# Side-chain edits in an antibody Fv against a Verrucomicrobiota SH3 domain-containing protein

The binder, an antibody Fv, covers a surface made mostly of loops on an SH3 domain-containing protein from Verrucomicrobiota. Tyrosine and tryptophan rings lie there alongside an acidic loop and several arginines. All structures, and every gain, loss or neutral effect described here, are computational estimates rather than measurements.

Target sequence: MQRFTANSDYEEQDRRPIRLDVGDEVTAGPPDRAWPGWIWATDRDGNHGYIPEDDLQAIDGGRFRVTRAFDPTVLTIRRGDRLESLRQIHGWHWCRNEAGAEGWVAGYLLRPE

Starting Fv: VH: QVQLQESGPGLVKPSETLSLTCTVSGFDDDDYIIHWVRQAPGKGLEWLGVINSFGSTMYNTPFTSRLTISVDTSKNQFSLKLSSVTAADTAVYYCARFHNSTLDHWGQGTLVTVSS VL: EIVLTQSPDFQSVTPKEKVTITCRASQSVGKNLHWYQQKPDQSPKLLIKHASTLESGIPSRFSGSGSGTDFTLTINSLEAEDAATYYCQQDGRGRITFGQGTKLEIK

In silico complex, binder last:
């Protein structure tokens, strides 16, 4: 576990992002290199978003099975917030704040303690 | 007083690499978040990417294969390299300080022309 | 990508007039919408942050409003020095986009 301080405020506005459980199946979207290490995925209900490629296992025909549950929450932060990084992957951190809230934070918003 | 200053070569030949530096000063601490933005002549603003003082980056989609942004904190310098340039990369290049979702301080900009 | 569309692209204006510029986001950005002024041959300058908060040192004739997808920049009594191009900006999904710009010229 690595500790950080938020070096800027941030709040994400996407309210209906994809959420996945282990064993769910998704399809890959169009080729997209905007997010190295992330795959644009669409679930059976038409929800979509970027998923770490590390958390998907290819089946066939552009379909993937989820191997790690994906929570799409982006953490609301204020400059100076103390954060624990629970996972770092492809430029993003899954963090927990002092109130126990968890979510994604872009790495450039973080100062190592 | 926060100040940013871009510098670069002015003229770059097609297919070569554009290299720029941004020298920063006047920040209250060592915690900088710097964005690069460019503006083609007569056109609007185009975001290129971001870096913080600890080297964490994010790049705009069209540039992910050609763009490298880096930092040398001992010199308070941020660098941009854009490879395989074409005439479409002719622009004024800015560096700017990110604070609370805004770009609140900008350098003066440096024009880079891509021409044979 | 969140696309910001400004209106109008261009407006010829008279000093002392009230001027209104709009910015529409393709998705909600809450209040994370900011306005910049760029005079000819100058760097952009932050005017209004978080939809409605004036940046320090900006004249009170500038104001902003809106939330979600529809935003407005207002200049309540235009001065000649306000001839410039105005841009809106957002940073959703960790990525910055700008509107295409609105150019104001003095008649």
């Amino acid at each position: 576990m690595q500790r950080f301080t938020a070096n800027s405020d941030y709040e994400e506005q996407d309210r209906r992002p994809i959420r996945l459980d282990v064993g769910d199946e998704v399809t890959a979207g169009p080729p997209d290199r905007a997010w190295p290490g992330w795959i644009w995925a669409t679930d059976r209900d038409g929800n979509h978003g970027y998923i770490p490629e590390d958390d998907l296992q290819a089946i066939d025909g552009g379909r993937f099975r989820v191997t790690r549950a994906f929570d799409p929450t982006v953490l609301t932060i204020r400059r100076g917030d103390r954060l624990e990084s629970l996972r770092q992957i492809h430029g993003w951190h899954w963090c927990r704040n002092e109130a126990g809230a968890e979510g994604w934070v872009a790495g450039y918003l973080l100062r190592p303690e | 007083q926060v100040q940013l200053q871009e510098s670069g070569p002015g003229l770059v030949k097609p297919s070569e690499t554009l290299s720029l530096t941004c020298t920063v000063s006047g920040f209250d601490d060592d915690d900088y978040i710097i964005h690069w933005v460019r503006q083609a002549p007569g056109k609007g603003l185009e975001w290129l990417g971001v870096i913080n003082s600890f080297g964490s980056t994010m790049y705009n989609t069209p540039f992910t294969s050609r763009l490298t942004i880096s930092v040398d904190t001992s010199k308070n310098q941020f660098s941009l390299k854009l490879s395989s340039v074409t005439a479409a990369d002719t622009a004024v290049y800015y560096c700017a300080r990110f604070h609370n979702s805004t770009l609140d301080h900008w350098g003066q900009g440096t024009l880079v022309t891509v021409s044979s | 990508e969140i696309v910001l569309t400004q209106s109008p692209d261009f407006q010829s204006v008279t000093p002392k007039e009230k001027v209104t510029i709009t910015c529409r986001a393709s998705q909600s950005v809450g209040k994370n919408l900011h306005w910049y002024q760029q005079k000819p041959d100058q760097s952009p300058k932050l005017l209004i942050k978080h939809a409605s908060t004036l940046e320090s040192g900006i004249p009170s004739r500038f104001s902003g409003s809106g939330s979600g997808t529809d935003f407005t920049l207002t200049i309540n009594s235009l001065e000649a020095e306000d001839a410039a191009t105005y841009y809106c900006q957002q940073d959703g999904r960790g990525r910055i986009t700008f509107g295409q710009g609105t150019k104001l010229e003095i008649k």

Binder residues carry the prefix H: (heavy chain) or L: (light chain), and target residues have none. Numbering is sequential along each chain. Each variant is compared with the parent sequence, meaning the best design so far.

## H:p.Val50Met and H:p.Asn52Trp

This variant models H:p.Val50Met with H:p.Asn52Trp, and the pair appears to impair binding severely. In the parent, both CDR-H2 residues rest against Tyr108, and H:Asn52 hydrogen-bonds to the backbone of Tyr108 and Leu110. The variant cannot be placed reliably. Crowding and lost hydrogen bonds are plausible causes, though the edits cannot be judged separately. Neither is kept.

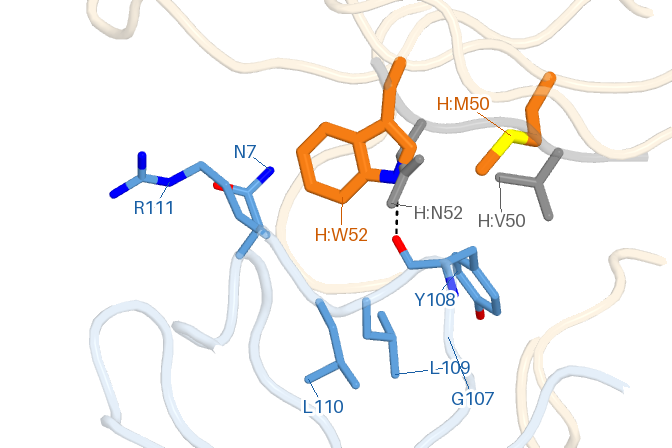
H:p.Val50Met and H:p.Asn52Trp near Tyr108 and Leu110, with old side chains gray, new ones orange and target residues blue. The close-ups each come from a single predicted structure, whose polar contacts are dashed; the text counts only contacts that most of the models share.

## L:p.Arg95Asp

The predicted effect of L:p.Arg95Asp on binding is neutral. This CDR-L3 position trades contact with Trp35 for contact with Ala34, while H:Thr64 and L:Arg93 lose hydrogen bonds to Arg33 and Glu12, respectively. A positive charge seems dispensable here, and the parent sequence stands.

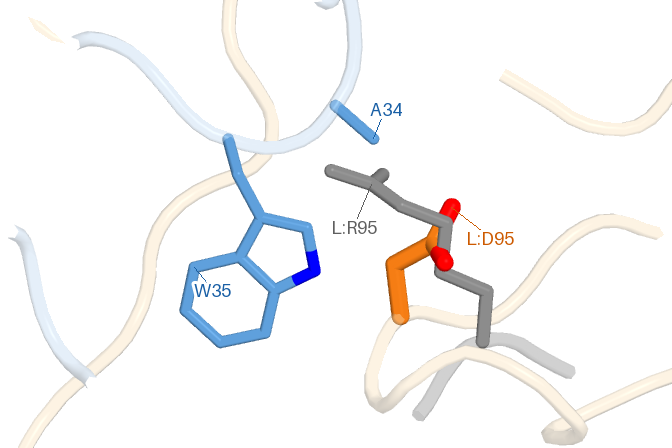
L:p.Arg95Asp beside target Ala34 and Trp35.

## H:p.Phe54Tyr

With H:p.Phe54Tyr, computed target engagement improves relative to the parent sequence. Either ring at this CDR-H2 position lies against Arg111 and Pro112, and some contacts elsewhere disappear, so the contacts do not explain the gain. A hydroxyl may simply suit the polar surroundings of Arg111. The edit is carried forward.

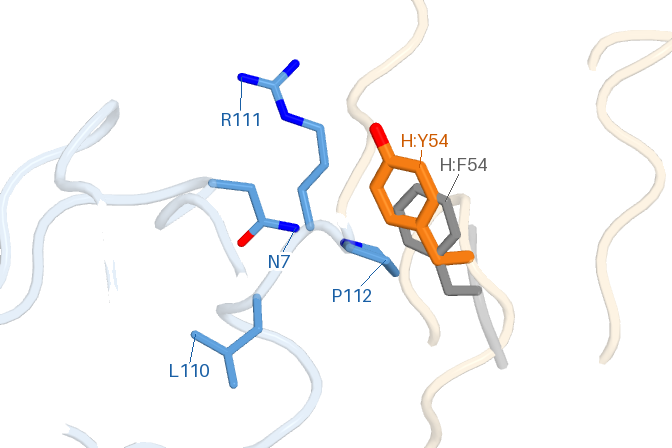
H:p.Phe54Tyr beside target Arg111 and Pro112.

## L:p.Arg93Gly

Benchmarked against the parent sequence, the L:p.Arg93Gly variant ranks lower for predicted binding. In the updated parent, this CDR-L3 arginine leans on Trp35, despite lying near the like-charged Arg15. Glycine only grazes Tyr10, Trp35 and Trp92, and H:Asp31 loses its hydrogen bond to Asn7. Lost packing and a looser loop may outweigh any relief of repulsion, and arginine stays.

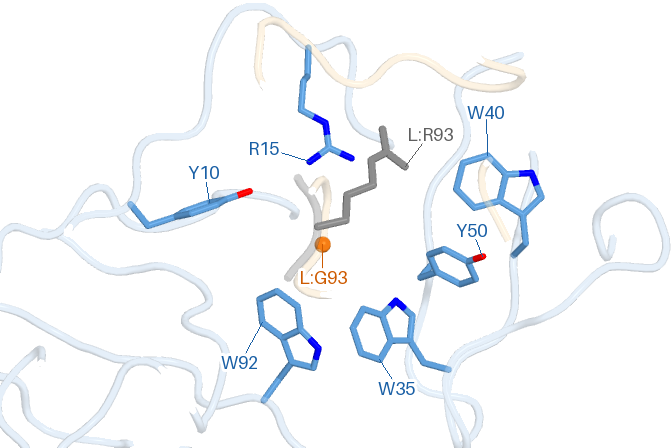
L:p.Arg93Gly among target Tyr10, Arg15, Trp35 and Trp92.

## H:p.Tyr54Glu

Against the target, the H:p.Tyr54Glu form is predicted to perform far worse than the parent sequence. The ring that covers Arg111 and Pro112 is gone, and no dependable bound arrangement emerges. Although glutamate could in principle pair with arginine, this patch appears to prefer a broad aromatic face. Tyrosine is retained.

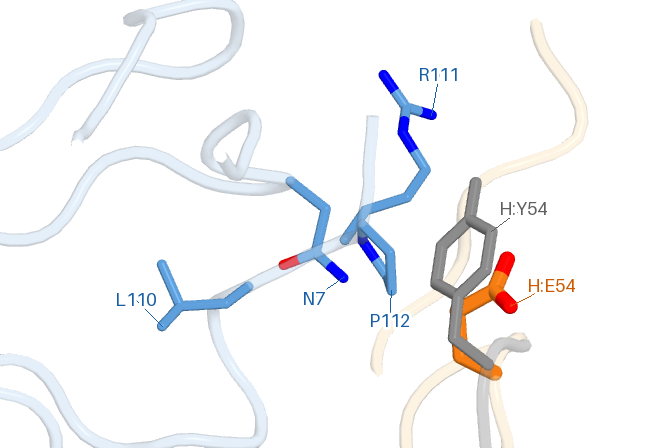
H:p.Tyr54Glu with target Leu110, Arg111 and Pro112.

## L:p.Val29Thr

Under L:p.Val29Thr, modeled binding is essentially unaffected. Valine and threonine have similar branched shapes, and each only brushes Gln13 from CDR-L1. The added hydroxyl finds no evident partner on the target, and the edit is not adopted.

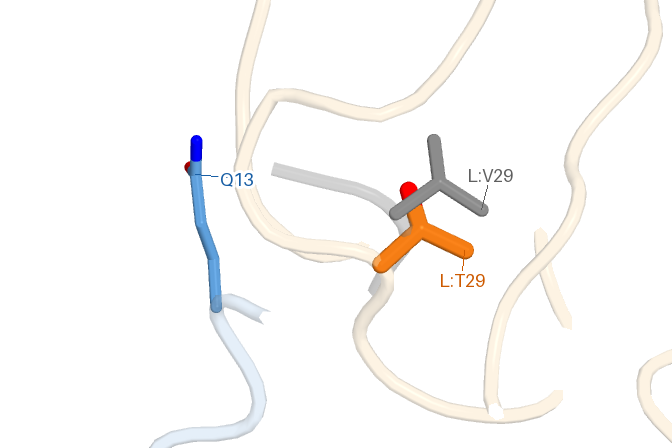
L:p.Val29Thr near target Gln13.

## H:p.Asp31Asn

The edit modeled here is H:p.Asp31Asn, and it appears to weaken binding. The parent's CDR-H1 aspartate hydrogen-bonds to Asn7 and forms salt bridges with Arg79 and Arg111. Asparagine still bonds to Asn7 and touches Arg111, but its neutral amide cannot form ion pairs. A new bridge from H:Asp29 to Arg111 seemingly fails to compensate, and aspartate remains.

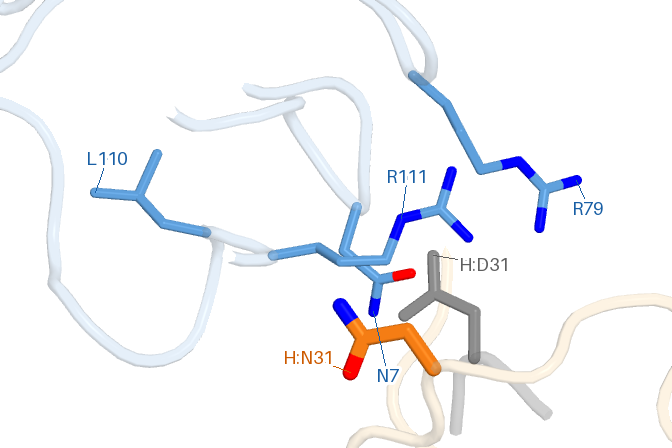
H:p.Asp31Asn among target Asn7, Arg79 and Arg111.

## L:p.Gly30Glu

The computed effect of L:p.Gly30Glu on binding is detrimental. Glycine in CDR-L1 scarcely reaches Gln13, whereas glutamate meets Asp14 and Arg15 and hydrogen-bonds to the Arg15 backbone. These added contacts do not account for the decline, which might reflect repulsion from the acidic loop or lost backbone freedom. Glycine is kept.

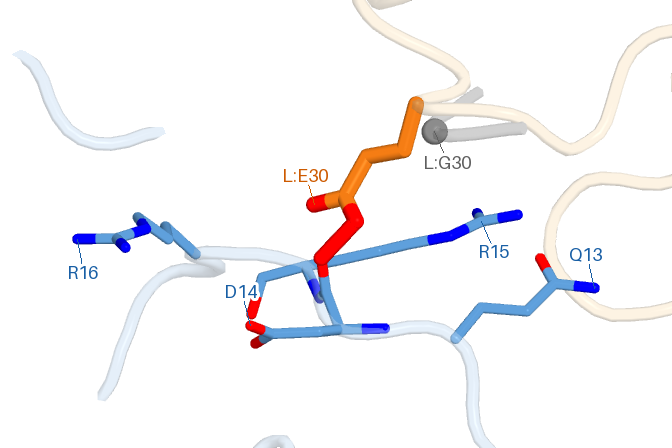
L:p.Gly30Glu near target Gln13, Asp14 and Arg15, with the old binder superimposed on the new pose.

## H:p.Ile33Tyr

With H:p.Ile33Tyr, predicted target engagement falls sharply relative to the parent sequence. The CDR-H1 isoleucine sits against Asn7, while the variant yields no trustworthy complex. The larger, rigid ring may not fit the available space. The edit is dropped.

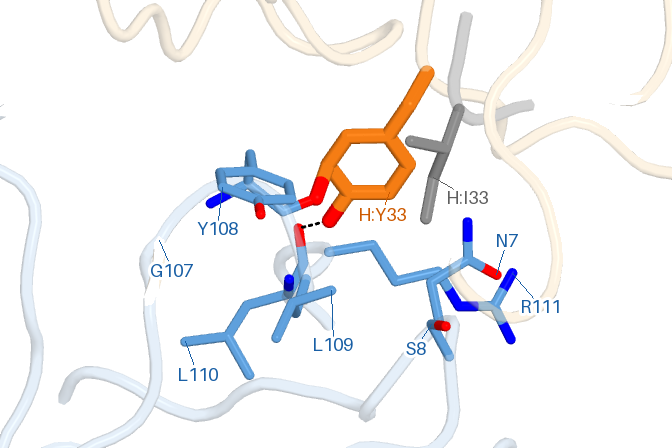
H:p.Ile33Tyr with target Asn7, Ser8 and Tyr108.

## L:p.Ser28Asn

Compared with the parent sequence, the L:p.Ser28Asn variant ranks about equally for modeled binding. The CDR-L1 serine hydrogen-bonds to the Asp14 backbone, while asparagine merely skims Gln13, Asp14 and Arg15. The H:Asp31 bridge to Arg79 and the H:Ser56 bond to Gly107 also lapse, suggesting that none of these links is essential. The parent is unchanged.

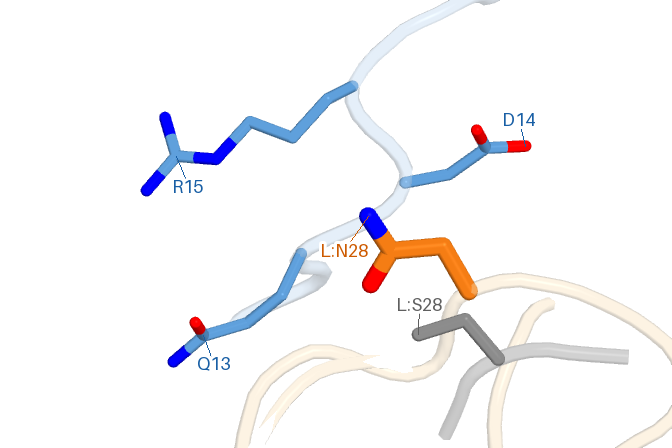
L:p.Ser28Asn beside target Gln13, Asp14 and Arg15.

## H:p.Asp29Glu and H:p.Ser56Thr

The form carrying H:p.Asp29Glu and H:p.Ser56Thr is expected to perform on a par with the parent sequence. Glutamate preserves the CDR-H1 salt bridge to Arg79. In CDR-H2, threonine lies against Gly107 and Tyr108, replacing serine's hydrogen bonds to their backbone. Trp35 gains contact with H:Met58 and loses it with L:Arg93. These exchanges may roughly balance, and neither edit is retained.

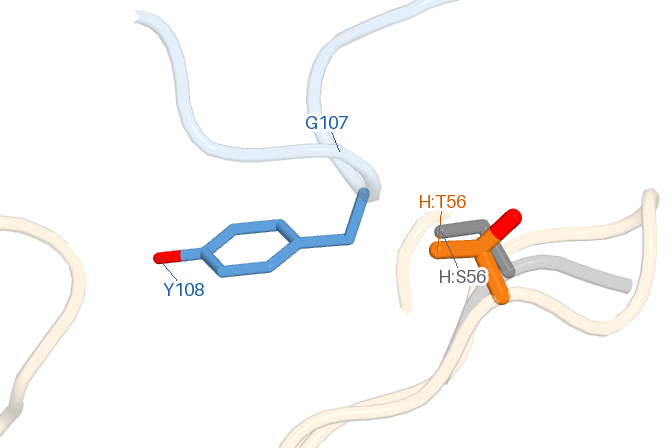
H:p.Ser56Thr beside target Gly107 and Tyr108.

## H:p.Asn52Thr

Under H:p.Asn52Thr, predicted binding is much worse. Asparagine's amide bonds to the backbone of Tyr108 and Leu110, and with threonine the Fv has no convincing placement. The shorter, branched side chain probably cannot span the same backbone groups, so polarity alone seems insufficient. Asparagine stays.

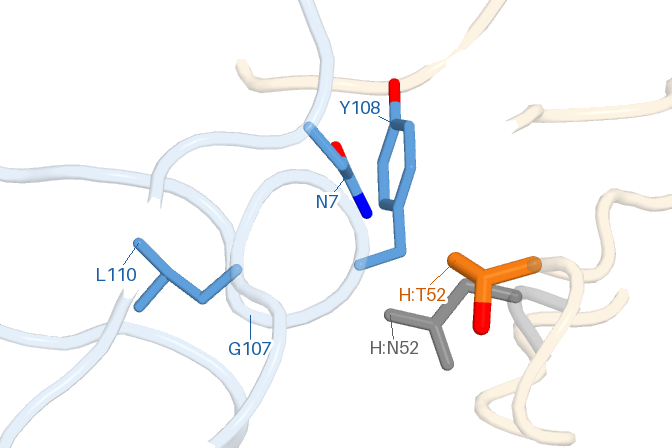
H:p.Asn52Thr with target Gly107, Tyr108 and Leu110.

## L:p.Asp91Trp and L:p.Arg95Tyr

Modeled together, L:p.Asp91Trp and L:p.Arg95Tyr appear to enhance binding. Where aspartate hardly reaches Tyr10, tryptophan settles against Tyr10, Tyr108 and Leu109 and hydrogen-bonds to Tyr108. L:Tyr95 gives up arginine's contacts with Ala34 but stays on Trp35, which H:Met58 now also meets. Burial of nonpolar surface by CDR-L3 plausibly drives the gain, although neither edit can be credited alone. Both enter the parent sequence.

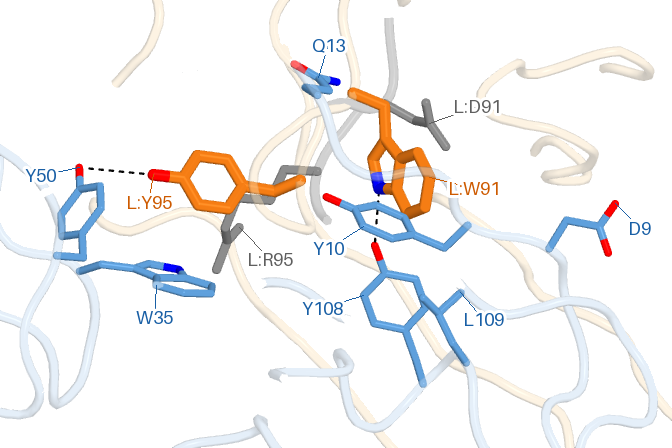
L:p.Asp91Trp and L:p.Arg95Tyr among target Tyr10, Trp35, Tyr108 and Leu109.

## H:p.Asp31Glu and H:p.Ile33Gln

The predicted effect of H:p.Asp31Glu with H:p.Ile33Gln is strongly detrimental. In the current parent, H:Asp31 touches Asn7 and pairs with Arg79 and Arg111, while H:Ile33 rests on Tyr108. The variant's bound position is too uncertain to assign contacts. A longer acid may misplace the charge, or glutamine may spoil nonpolar packing. Both edits are discarded.

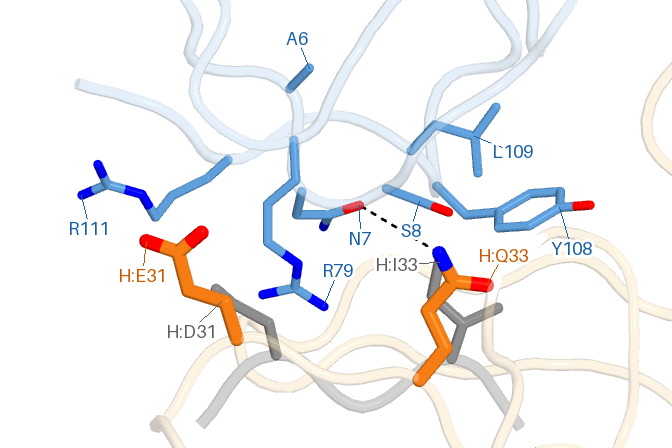
H:p.Asp31Glu and H:p.Ile33Gln with target Asn7, Arg79, Tyr108 and Arg111.

## H:p.Tyr54Glu in the updated parent sequence

When H:p.Tyr54Glu is made alongside the edited CDR-L3, computed target engagement is reduced. This time a complex can be modeled, in which glutamate keeps tyrosine's contact with Pro112 but loses Arg111 and forms no salt bridge. The penalty is milder than before, perhaps because the light chain now anchors the Fv better. Tyrosine again stays.

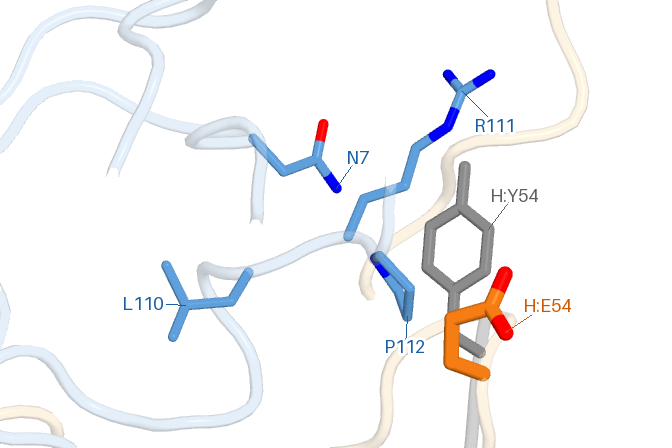
H:p.Tyr54Glu near target Asn7, Arg111 and Pro112.

## L:p.Gly94His

Set against the parent sequence, the L:p.Gly94His variant ranks higher for predicted binding. Histidine preserves the hydrogen bond from this CDR-L3 residue's backbone to Tyr108, fits against Tyr10, Trp92 and Ala106, and hydrogen-bonds to Tyr10. Elsewhere, H:Asn60 gains a bond to Arg33, and L:Arg93 meets Gln13 and Asp14. The polar ring likely fills space that glycine leaves empty. The edit is carried forward.

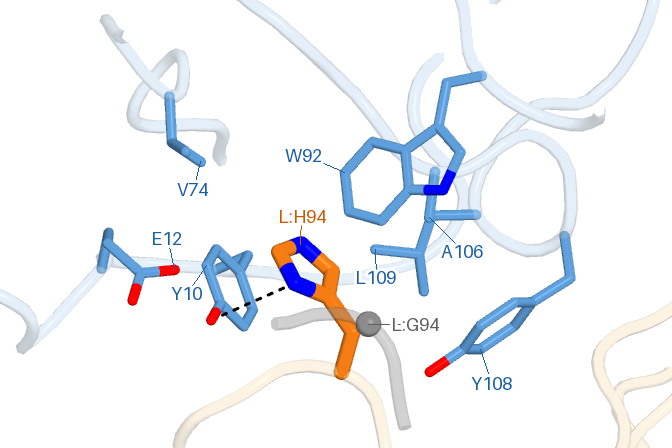
L:p.Gly94His among target Tyr10, Trp92, Ala106 and Tyr108.

## H:p.Asn52Ile and L:p.Trp91Met

The form with H:p.Asn52Ile and L:p.Trp91Met is predicted to perform far worse than the parent sequence. No reliable complex results. Isoleucine cannot reproduce the amide's bonds to the Tyr108 and Leu110 backbone, and methionine lacks the flat ring that covers Tyr10, Tyr108 and Leu109. The earlier threonine variant suggests that losing H:Asn52 could suffice, leaving the cost of methionine unresolved. Neither edit is kept.

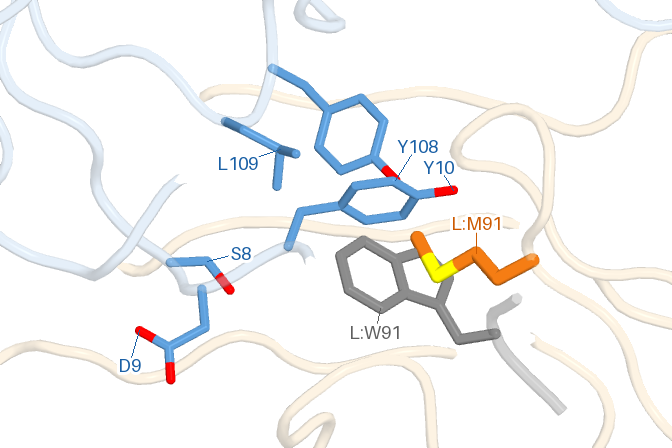
L:p.Trp91Met beside target Tyr10, Tyr108 and Leu109.

## The design with H:p.Phe54Tyr, L:p.Asp91Trp, L:p.Gly94His and L:p.Arg95Tyr

The best design overall combines these four edits and ranks far above the starting Fv in predicted binding. Its interface is modeled with moderate confidence, and whether it really binds is unknown.

Final Fv: VH: QVQLQESGPGLVKPSETLSLTCTVSGFDDDDYIIHWVRQAPGKGLEWLGVINSYGSTMYNTPFTSRLTISVDTSKNQFSLKLSSVTAADTAVYYCARFHNSTLDHWGQGTLVTVSS VL: EIVLTQSPDFQSVTPKEKVTITCRASQSVGKNLHWYQQKPDQSPKLLIKHASTLESGIPSRFSGSGSGTDFTLTINSLEAEDAATYYCQQWGRHYITFGQGTKLEIK

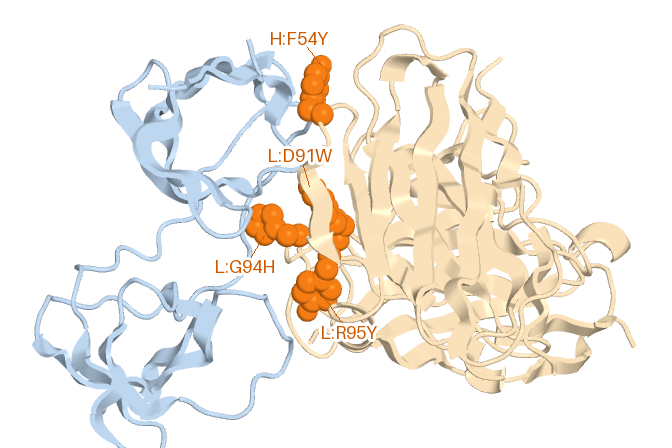
The whole final complex, with the target pale blue, the binder pale orange and side chains that differ from the start as orange spheres.

The predictions favor an aromatic CDR-L3 facing the target's own rings. L:Trp91 spans Tyr10, Tyr108 and Leu109, L:His94 combines packing with hydrogen bonding between Tyr10 and Trp92, and L:Tyr95 covers Arg33 and Trp35. Of these, only histidine has its benefit shown in isolation. L:Arg93, which finally pairs with Glu12, is preferred to glycine.

On the heavy chain, the models favor the amide of H:Asn52 against the Tyr108 and Leu110 backbone, with H:Val50 and H:Met58 also meeting Tyr108. They further favor a negative charge at H:Asp31 near Arg111, a compact nonpolar side chain at H:Ile33, and the ring of H:Tyr54 over Arg111 and Pro112.

The conservative edits tried at L:Ser28, L:Val29, H:Asp29 and H:Ser56 make little predicted difference. The predictions argue against replacing H:Asn52, neutralizing H:Asp31, putting a bulky ring at H:Ile33, or introducing glutamate at H:Tyr54 or L:Gly30, even though a target arginine lies near both of those positions.